# Redesigning a Minibinder Against 3-Hydroxyacyl-ACP Dehydratase

The target is 3-hydroxyacyl-ACP dehydratase from Mucilaginibacter.

Target sequence: MKYPEILLFIPQKQPFVMVDELLNADGPDTQTVFTVSAENVFIVNGRFTEGGLMENMAQTAAAGLGYHNSIKNGAISKGFIGSVKNFEVFDLPRIAEKLITDVRIVEKVLNATIISGVVRSNGNLVAQCEMNVYIDQ

Starting minibinder: MYTRRFDSDDLNILFQIIQLLHKLLSNGSGDPEENKKIIKAIVKLLRKYHKRKKKNNSFFEAIIKTLRLLVEDFEDDDDVEEFSAAILEDFDDD

Here is the predicted structure of the unmutated complex.
Amino acid sequence: MKYPEILLFIPQKQPFVMVDELLNADGPDTQTVFTVSAENVFIVNGRFTEGGLMENMAQTAAAGLGYHNSIKNGAISKGFIGSVKNFEVFDLPRIAEKLITDVRIVEKVLNATIISGVVRSNGNLVAQCEMNVYIDQ
Amino acid sequence: MYTRRFDSDDLNILFQIIQLLHKLLSNGSGDPEENKKIIKAIVKLLRKYHKRKKKNNSFFEAIIKTLRLLVEDFEDDDDVEEFSAAILEDFDDD
């Protein structure tokens, strides 16, 4: 009904999955939701740490690219992260917080897509970065 | 307020650790020798990062926590045990 299962479009598997669901991928932007679980591998002292936030944005970008490429080509595709830049963290979310992550295509260069990502919790900025994403052939 | 910015060298180390951790955790009960090599690679990168920073940070602690849970499945590996112990003792609370 909404979007297909997000795991179809990323290479990560549990317990390393840091996104729950695609909320919006109709346009060039992708949005996901993720609820911080107490059992998550990146929890320290009740907080979701920087590695998890990086993966949350990376997996959102990969999912968006994989979904869009799948629509374009008619076959399931997975997005992959090549690099991350300008990674900043402003807050470490608590267990049970819901993270809304937005990624936007900034530019396409050769076979790679440059994407900016932003993570928010309750409307407050939590983290941001820029990423290089591509489809592995 | 909490604000953490990663310079390009730190971010490169962080990204490599995350990729290796993903590979390790996704293997499940895969080849023990391959998993051991991945653990050693992660420990080497953690030592490189620790040498640069000297201060505790939550990402560093999360990686160490994850590795400690997995070490019980590995045989005596002096590099992993020594580094894990040194990292915990060297964490500065200044």

Structures and outcomes alike are computed: each round reports how binding is predicted to change, and nothing here has been measured.

## The N-terminal loop and the start of helix 1

Q: The starting design is the first working design. Its Phe6, in the loop before helix 1, packs against the target's Glu50 and Phe87 and shares a backbone-to-backbone hydrogen bond with Phe87. What does F6L do?

A: Predicted binding is weaker, and the working design stays as it was. Leu6 still touches Phe87 but loses Glu50 and the backbone bond, while binder residues Ile18 and His22 let go of the target's Phe16. Probably leucine, lacking the flat aromatic ring, fills this spot less well.

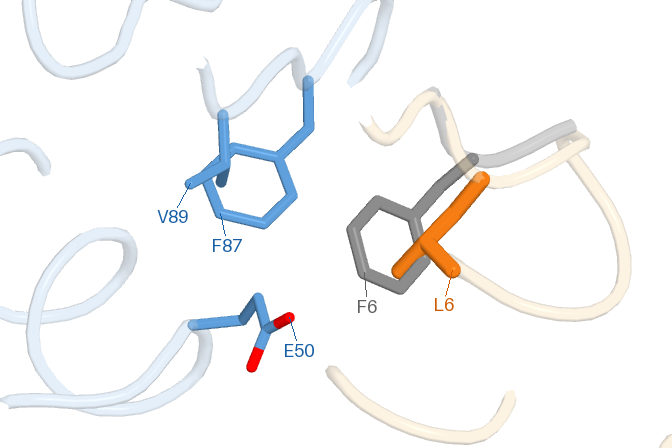
Close-up of F6L, with the old side chain in gray, the new one in orange and the target's Glu50, Phe87 and Val89 in blue. Dashes in these pictures mark polar contacts in a single prediction; the text goes by what most predictions agree on, which may be fewer bonds.

Q: Arg4, in the same loop, forms a salt bridge with the target's Glu50 and a backbone-to-backbone hydrogen bond with Val89. Gln19, on helix 1, only grazes Ile81. How does the pair R4N/Q19F fare?

A: It is inferior by the score, so neither swap is kept. Asn4 holds a hydrogen bond to Glu50 and the backbone bond to Val89, but Phe19 finds no lasting contact on the target. Asparagine carries no charge to answer Glu50's, which may be part of the cost; the pair cannot show how much belongs to each swap.

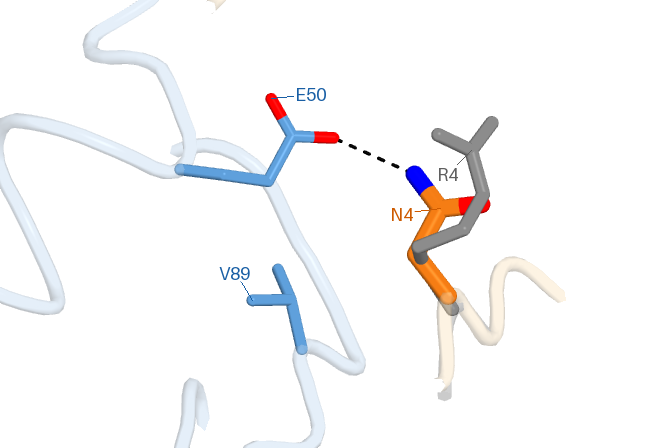
Close-up of R4N, with the target's Glu50 and Val89.

Q: Leu11, near the start of helix 1, packs on the target's Val84, Lys85 and Phe87. Glu61, on helix 3, packs on Val44. What follows from L11H/E61R?

A: The pair is predicted to destabilize the complex, and it is dropped. His11 keeps only Phe87, Arg61 has no stable partner, and the binder settles in a shifted pose. There Gln19's side chain bonds to the backbone of Ile81 and Phe59 gains Phe16 and a backbone bond to Val41, but Phe6 loses its backbone bond and Ile18 loses Phe16 and Phe42. A more polar residue in place of Leu11 may suit this largely apolar patch poorly, though E61R could share the blame.

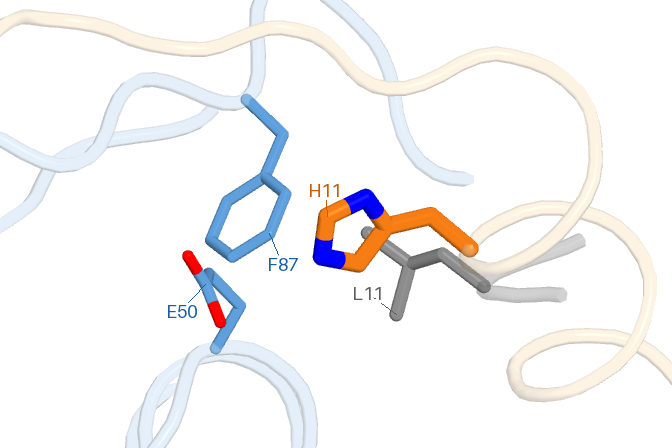
Close-up of L11H, with the old binder laid onto the new pose and the target's Glu50 and Phe87 drawn.

Q: Now Phe6 and Leu11 change together, as F6V/L11S. Phe6 still covers the target's Glu50 and Phe87, and Leu11 still covers Val84, Lys85 and Phe87. Can two smaller side chains do the work?

A: Predicted binding is again weaker, and the working design is unchanged. Val6 keeps Phe87 and the backbone bond but not Glu50; Ser11 keeps Phe87 alone. Ile18 and His22 also lose Phe16. The likely reason is lost apolar surface, with the two swaps' shares left unresolved.

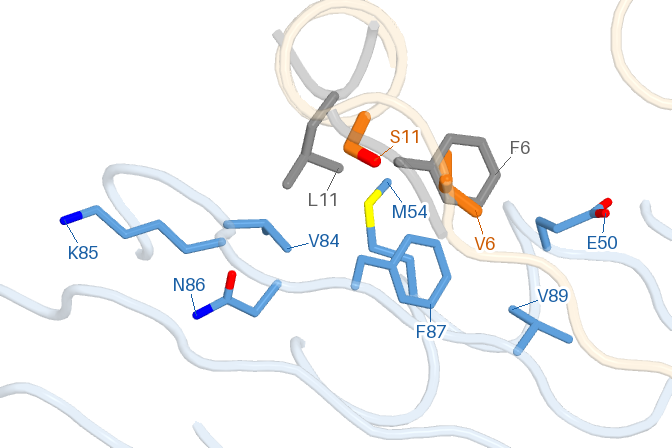
Close-up of F6V/L11S, with the target's Glu50, Met54, Val84, Lys85, Asn86, Phe87 and Val89.

## Phe15 at the middle of helix 1

Q: Phe15 lies against a target strand, packing on Ile81, Gly82, Ser83 and Val84. Round 5 gives it a hydroxyl and trims Phe6, which packs on Glu50 and Phe87: F6L/F15Y. Does the complex tolerate both?

A: The pair is inferior by the score and is not carried forward. The model settles on no reliable placement, so the new contacts cannot be read. F6L already scored worse alone; what F15Y adds is unknown.

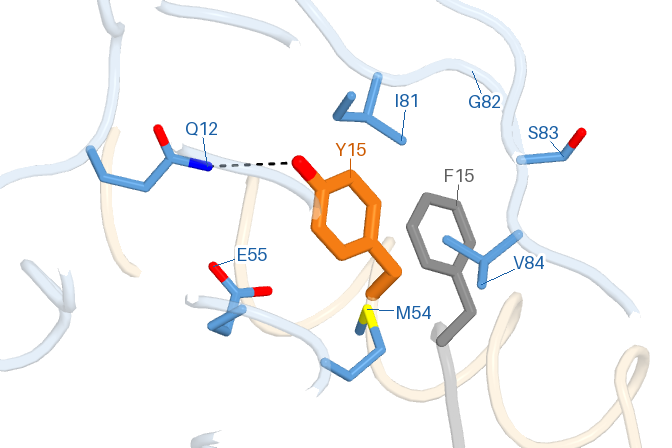
Close-up of F15Y, with the target's Gln12, Met54, Glu55, Ile81, Gly82, Ser83 and Val84.

Q: Tyr2, in the loop, hydrogen-bonds to the target's Glu50 and packs on Val89, Phe90 and Leu92. Phe15 sits on the strand as before. What does Y2W/F15N bring?

A: It is predicted to destabilize the complex, and both original residues stay. Once more there is no trustworthy pose to interpret. Polar asparagine is a doubtful replacement for a buried-looking aromatic, but Y2W changed at the same time, so neither swap can be singled out.

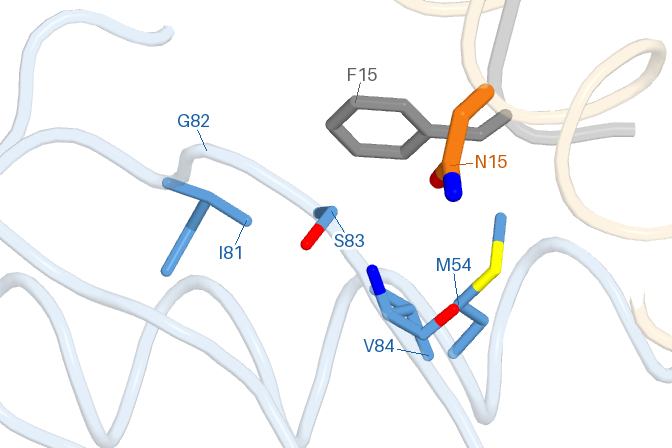
Close-up of F15N, with the target's Met54, Ile81, Gly82, Ser83 and Val84.

Q: What if Phe15, with its contacts to the target's Ile81, Gly82, Ser83 and Val84, is cut back on its own, by F15A?

A: Predicted binding weakens, so Phe15 remains. Ala15 merely grazes Met54 and leaves the strand, and Ile18 loses Phe42. Here the swap stands alone, and the plain inference is that alanine is too small to cover the surface phenylalanine covered.

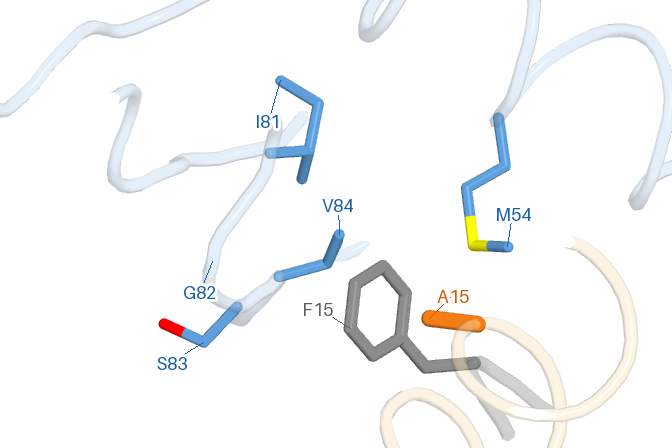
Close-up of F15A, with the target's Met54, Ile81, Gly82, Ser83 and Val84.

Q: Round 8 returns to Phe6, on the target's Glu50 and Phe87, and adds Leu21, a helix 1 residue packed on Phe16. How does F6Y/L21E compare?

A: The pair comes out inferior by the score and goes no further. Tyr6 keeps all of phenylalanine's contacts and gains a hydrogen bond to Glu50, yet Glu21 hardly meets Phe16, and Leu11 and Phe15 lose part of their strand contacts. A charged side chain facing an aromatic one is a plausible weakness, but F6Y may contribute too.

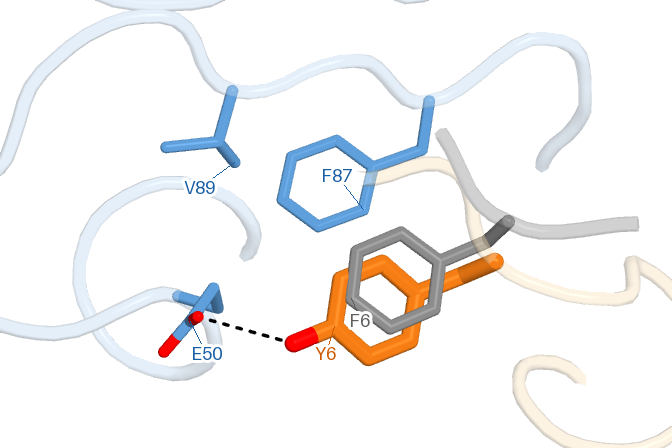
Close-up of F6Y, with the target's Glu50, Phe87 and Val89.

## Helix 3 beside Glu50

Q: Phe59, on helix 3, packs on the target's Glu50 and Gly51, and its backbone hydrogen-bonds to Glu50. What happens when F59A removes the ring?

A: Predicted binding is stronger, and F59A joins the working design. Ala59 gives up Gly51 but keeps its contact with Glu50 and the backbone bond, which does not depend on the side chain. The large ring was probably not needed here, and a small residue seems to suit the spot.

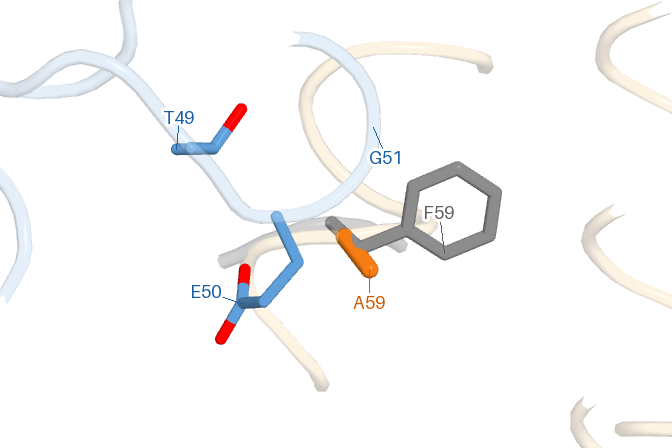
Close-up of F59A, with the target's Thr49, Glu50 and Gly51.

## Helix 1 and the Phe6 loop again

Q: With Ala59 in place, Phe15 still packs on the target's Ile81, Gly82, Ser83 and Val84. Can a different apolar side chain replace it, through F15L?

A: This one is predicted to destabilize the complex; Phe15 is retained. Leu15 reaches Met54 and Ile81 only, and the pose shifts. Phe6, Leu11 and Asn12 pick up new contacts, while Tyr2 loses its bond to Glu50 and its packing on Val89 and Leu92. Leucine is apolar but not aromatic, and it appears to cover the strand less fully.

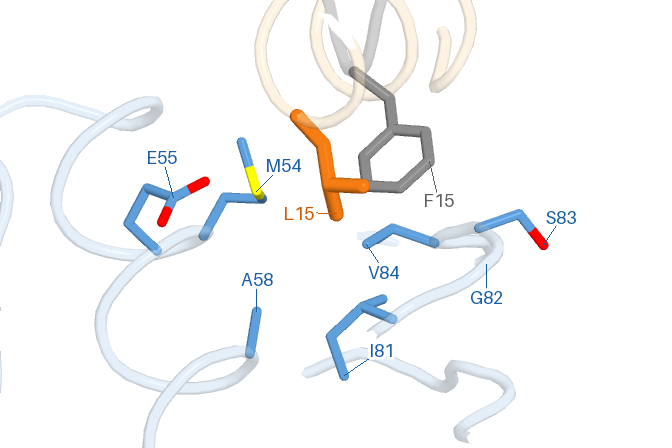
Close-up of F15L, with the target's Met54, Glu55, Ala58, Ile81, Gly82, Ser83 and Val84.

Q: Leu11 packs on the target's Val84, Lys85 and Phe87. Would a larger, aromatic residue, L11Y, serve better?

A: By the score it is inferior, and leucine stays. Tyr11 keeps every old contact, adds Asn86 and bonds through its side chain to that residue's backbone; Leu14, Phe15 and Gln19 gain contacts as well. The contacts therefore do not explain the loss, and a longer contact list is no guarantee of a better prediction.

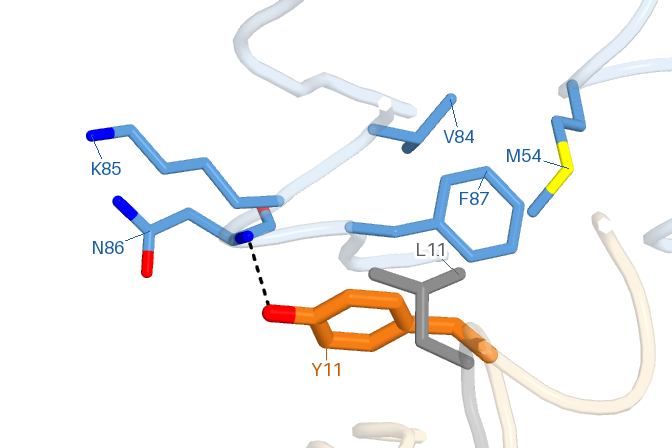
Close-up of L11Y, with the target's Met54, Val84, Lys85, Asn86 and Phe87.

Q: F6Y was seen earlier only beside L21E. Phe6 still packs on the target's Glu50 and Phe87 and keeps its backbone bond to Phe87. What does F6Y do by itself?

A: Predicted binding is far weaker, and the swap is set aside. No dependable pose emerges, so the cause cannot be read from contacts. The ring is still there, so the added polar hydroxyl is the natural suspect, though only that.

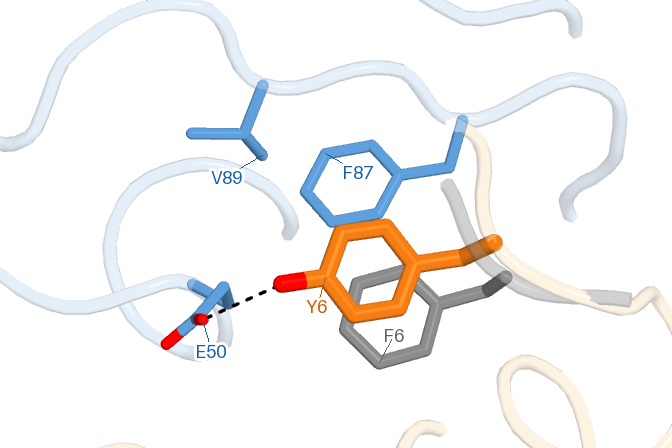
Close-up of F6Y, with the target's Glu50, Phe87 and Val89.

Q: Next comes F6I/E61K. Phe6 has the same partners, the target's Glu50 and Phe87, and Glu61 on helix 3 packs on Val44. Does the pair help?

A: It does not: the complex is predicted to be destabilized, and the working design stands. Ile6 keeps Phe87 and the backbone bond but loses Glu50, and Lys61 only skims Val44. Phe15 and Ile18 gain Met54, evidently without making up the difference. Loss of the aromatic ring may matter, but E61K is mixed in.

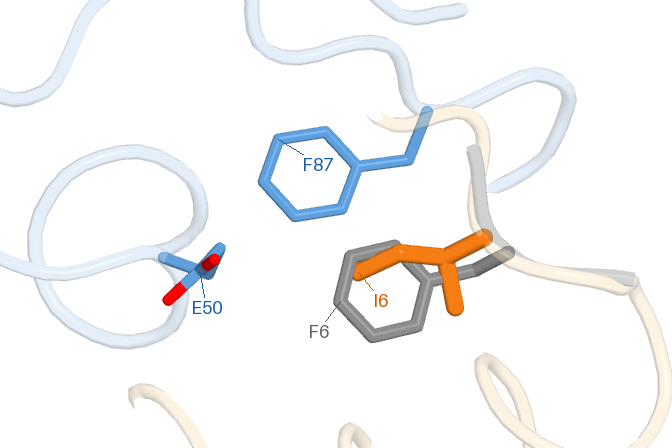
Close-up of F6I, with the target's Glu50 and Phe87.

Q: His22, further along helix 1, packs on the target's Gln12 and Phe16. What does H22Q change?

A: Almost nothing; the two are level by the score, and histidine is kept. Gln22 touches the same two residues, which fits the neutral result.

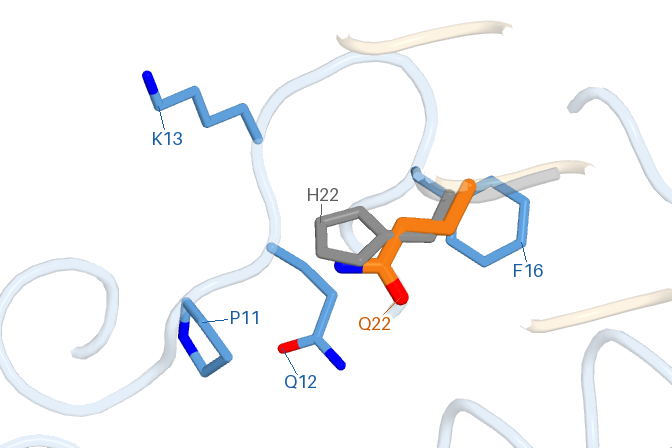
Close-up of H22Q, with the target's Pro11, Gln12, Lys13 and Phe16.

Q: Phe15 packs on the target's Ile81, Gly82, Ser83 and Val84. How does F15V, a smaller apolar choice, compare?

A: Predicted binding is about the same, so the swap is not adopted. Val15 rests on Met54 and Val84, and Ile18 gains Met54, which may offset the lost strand contacts. Since leucine did worse, size alone does not explain this position.

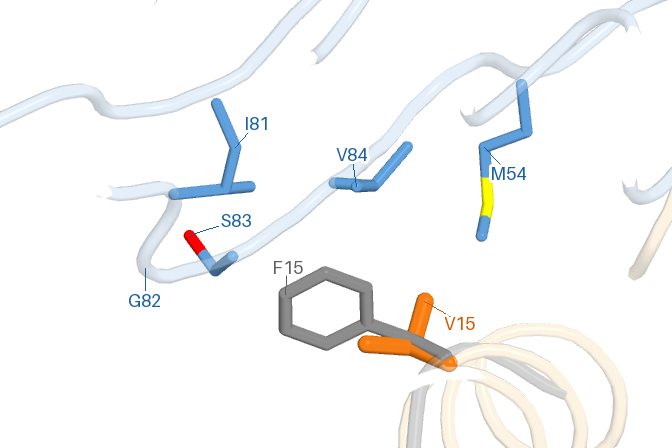
Close-up of F15V, with the target's Met54, Ile81, Gly82, Ser83 and Val84.

## Thr3 and the distant Phe74

Q: Thr3, in the N-terminal loop, packs on the target's Phe90. Phe74, in another loop, has no stable contact with the target. What does T3V/F74M do?

A: The pair is superior by the score, and both swaps enter the working design beside F59A. Val3 brushes Val89 and no longer packs on Phe90; Met74 still touches nothing steadily. The contacts do not account for the gain, nor can it be assigned to either swap.

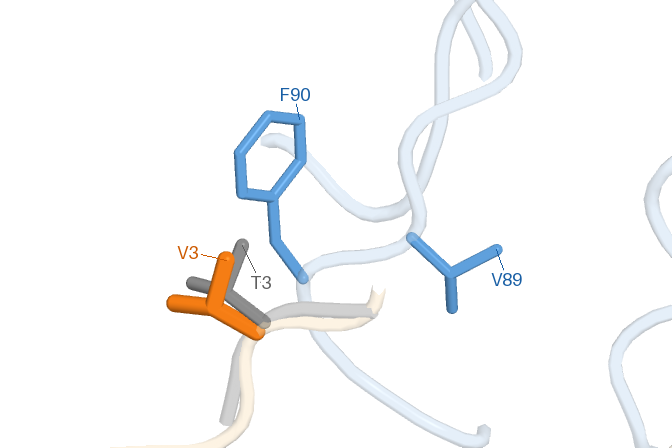
Close-up of T3V, with the target's Val89 and Phe90.

## Phe15, Phe6 and His22 in the updated design

Q: In the updated design, Phe15 packs on the target's Ile81, Gly82, Ser83 and Val84, and His22 on Pro11, Gln12 and Phe16. What comes of F15L/H22Q?

A: Predicted binding is far weaker, and both swaps are rejected. Leu15 holds Met54 and Val84, and Gln22 only Phe16. Thr66 gains Phe16, but Leu14, Ile18 and Leu21 each lose an aromatic partner. Reduced apolar packing is a reasonable inference, with no way to divide it between the swaps.

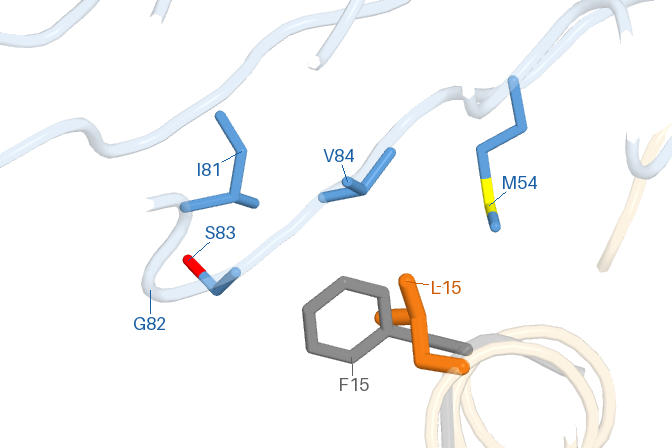
Close-up of F15L, with the target's Met54, Ile81, Gly82, Ser83 and Val84.

Q: Phe6 packs on the target's Glu50 and Phe87 and has its backbone bond to Phe87. Could a positive charge near Glu50 pay off, as F6K?

A: The complex is predicted to be strongly destabilized, and Phe6 stays. Lys6 scarcely meets Glu50, the pose shifts, and Tyr2 loses its bond to Glu50 and its packing on Val89 and Leu92. A charged chain is probably a poor stand-in for a ring resting on Phe87.

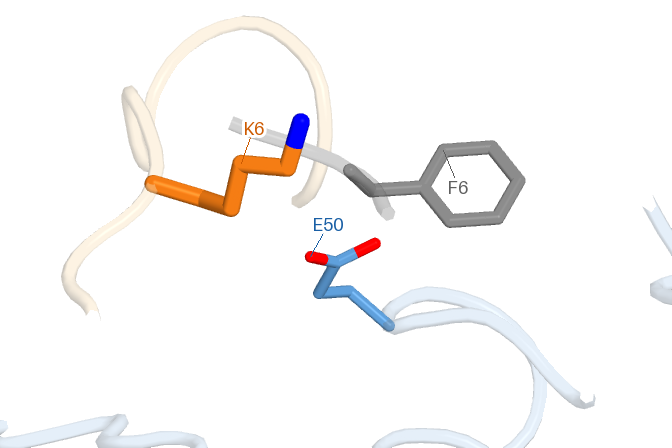
Close-up of F6K, with the old binder laid onto the new pose and the target's Glu50 drawn.

Q: H22Q was neutral before T3V/F74M. Now His22 packs on the target's Pro11, Gln12 and Phe16. Does the swap behave the same?

A: No, this time it is inferior by the score, and histidine remains. Gln22 loses Pro11, and Leu21 loses Phe42, although Ile18 gains Gly51. The lost packing may explain the change, which shows that a swap's effect can depend on the design around it.

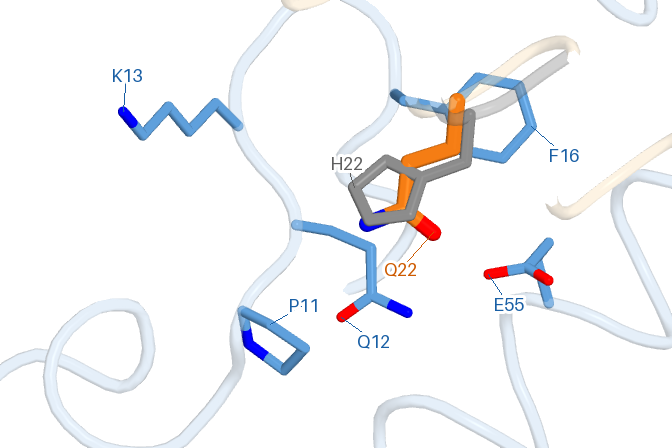
Close-up of H22Q, with the target's Pro11, Gln12, Lys13, Phe16 and Glu55.

## The best design

Q: Which design leads at the end?

A: The one carrying F59A, T3V and F74M, whose predicted binding is far stronger than the starting design's.

Final sequence: MYVRRFDSDDLNILFQIIQLLHKLLSNGSGDPEENKKIIKAIVKLLRKYHKRKKKNNSAFEAIIKTLRLLVEDMEDDDDVEEFSAAILEDFDDD

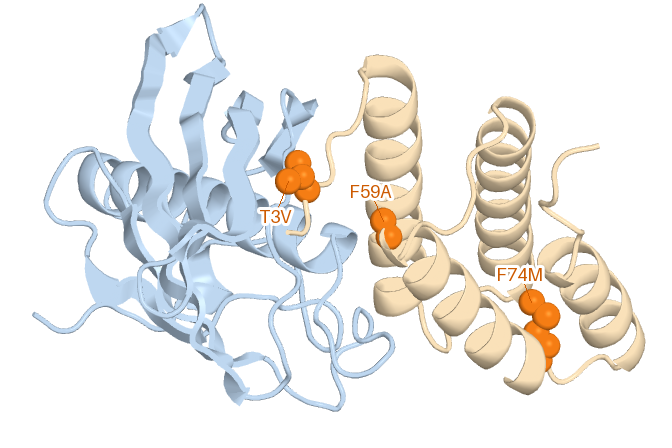
The whole final complex, with the target in pale blue, the binder in pale orange and the side chains that differ from the start as orange spheres.

## What this target wants from a binder

Q: What do the predictions favor?

A: They favor an apolar helix 1. Leu11, Leu14, Phe15, Ile18, Leu21 and Leu25 meet the target's strand at Ile81 to Lys85 and its aromatic residues Phe16, Phe42 and Phe87. At position 11, leucine beats tyrosine; histidine and serine also lose, but only in pairs. At 15, phenylalanine is favored, valine is comparable, and alanine and leucine are worse.

Position 6 calls for phenylalanine: leucine, tyrosine and lysine fail alone, and valine and isoleucine fail in pairs. Position 59, beside Glu50, favors small alanine. Histidine at 22 is the safer choice in the final design.

Polar anchors complete the interface: Arg4 to Glu50, Arg5 to Glu88, and the side chains of Lys65 and Thr66 to the backbones of Ile43 and Val41. Only Arg4 was varied, and only in a pair, so their value is inferred from the modelled contacts.

Best avoided are charge or added polarity at position 6 and shrinking position 15 to alanine. The gain from T3V/F74M is best treated as a joint effect, its cause unknown.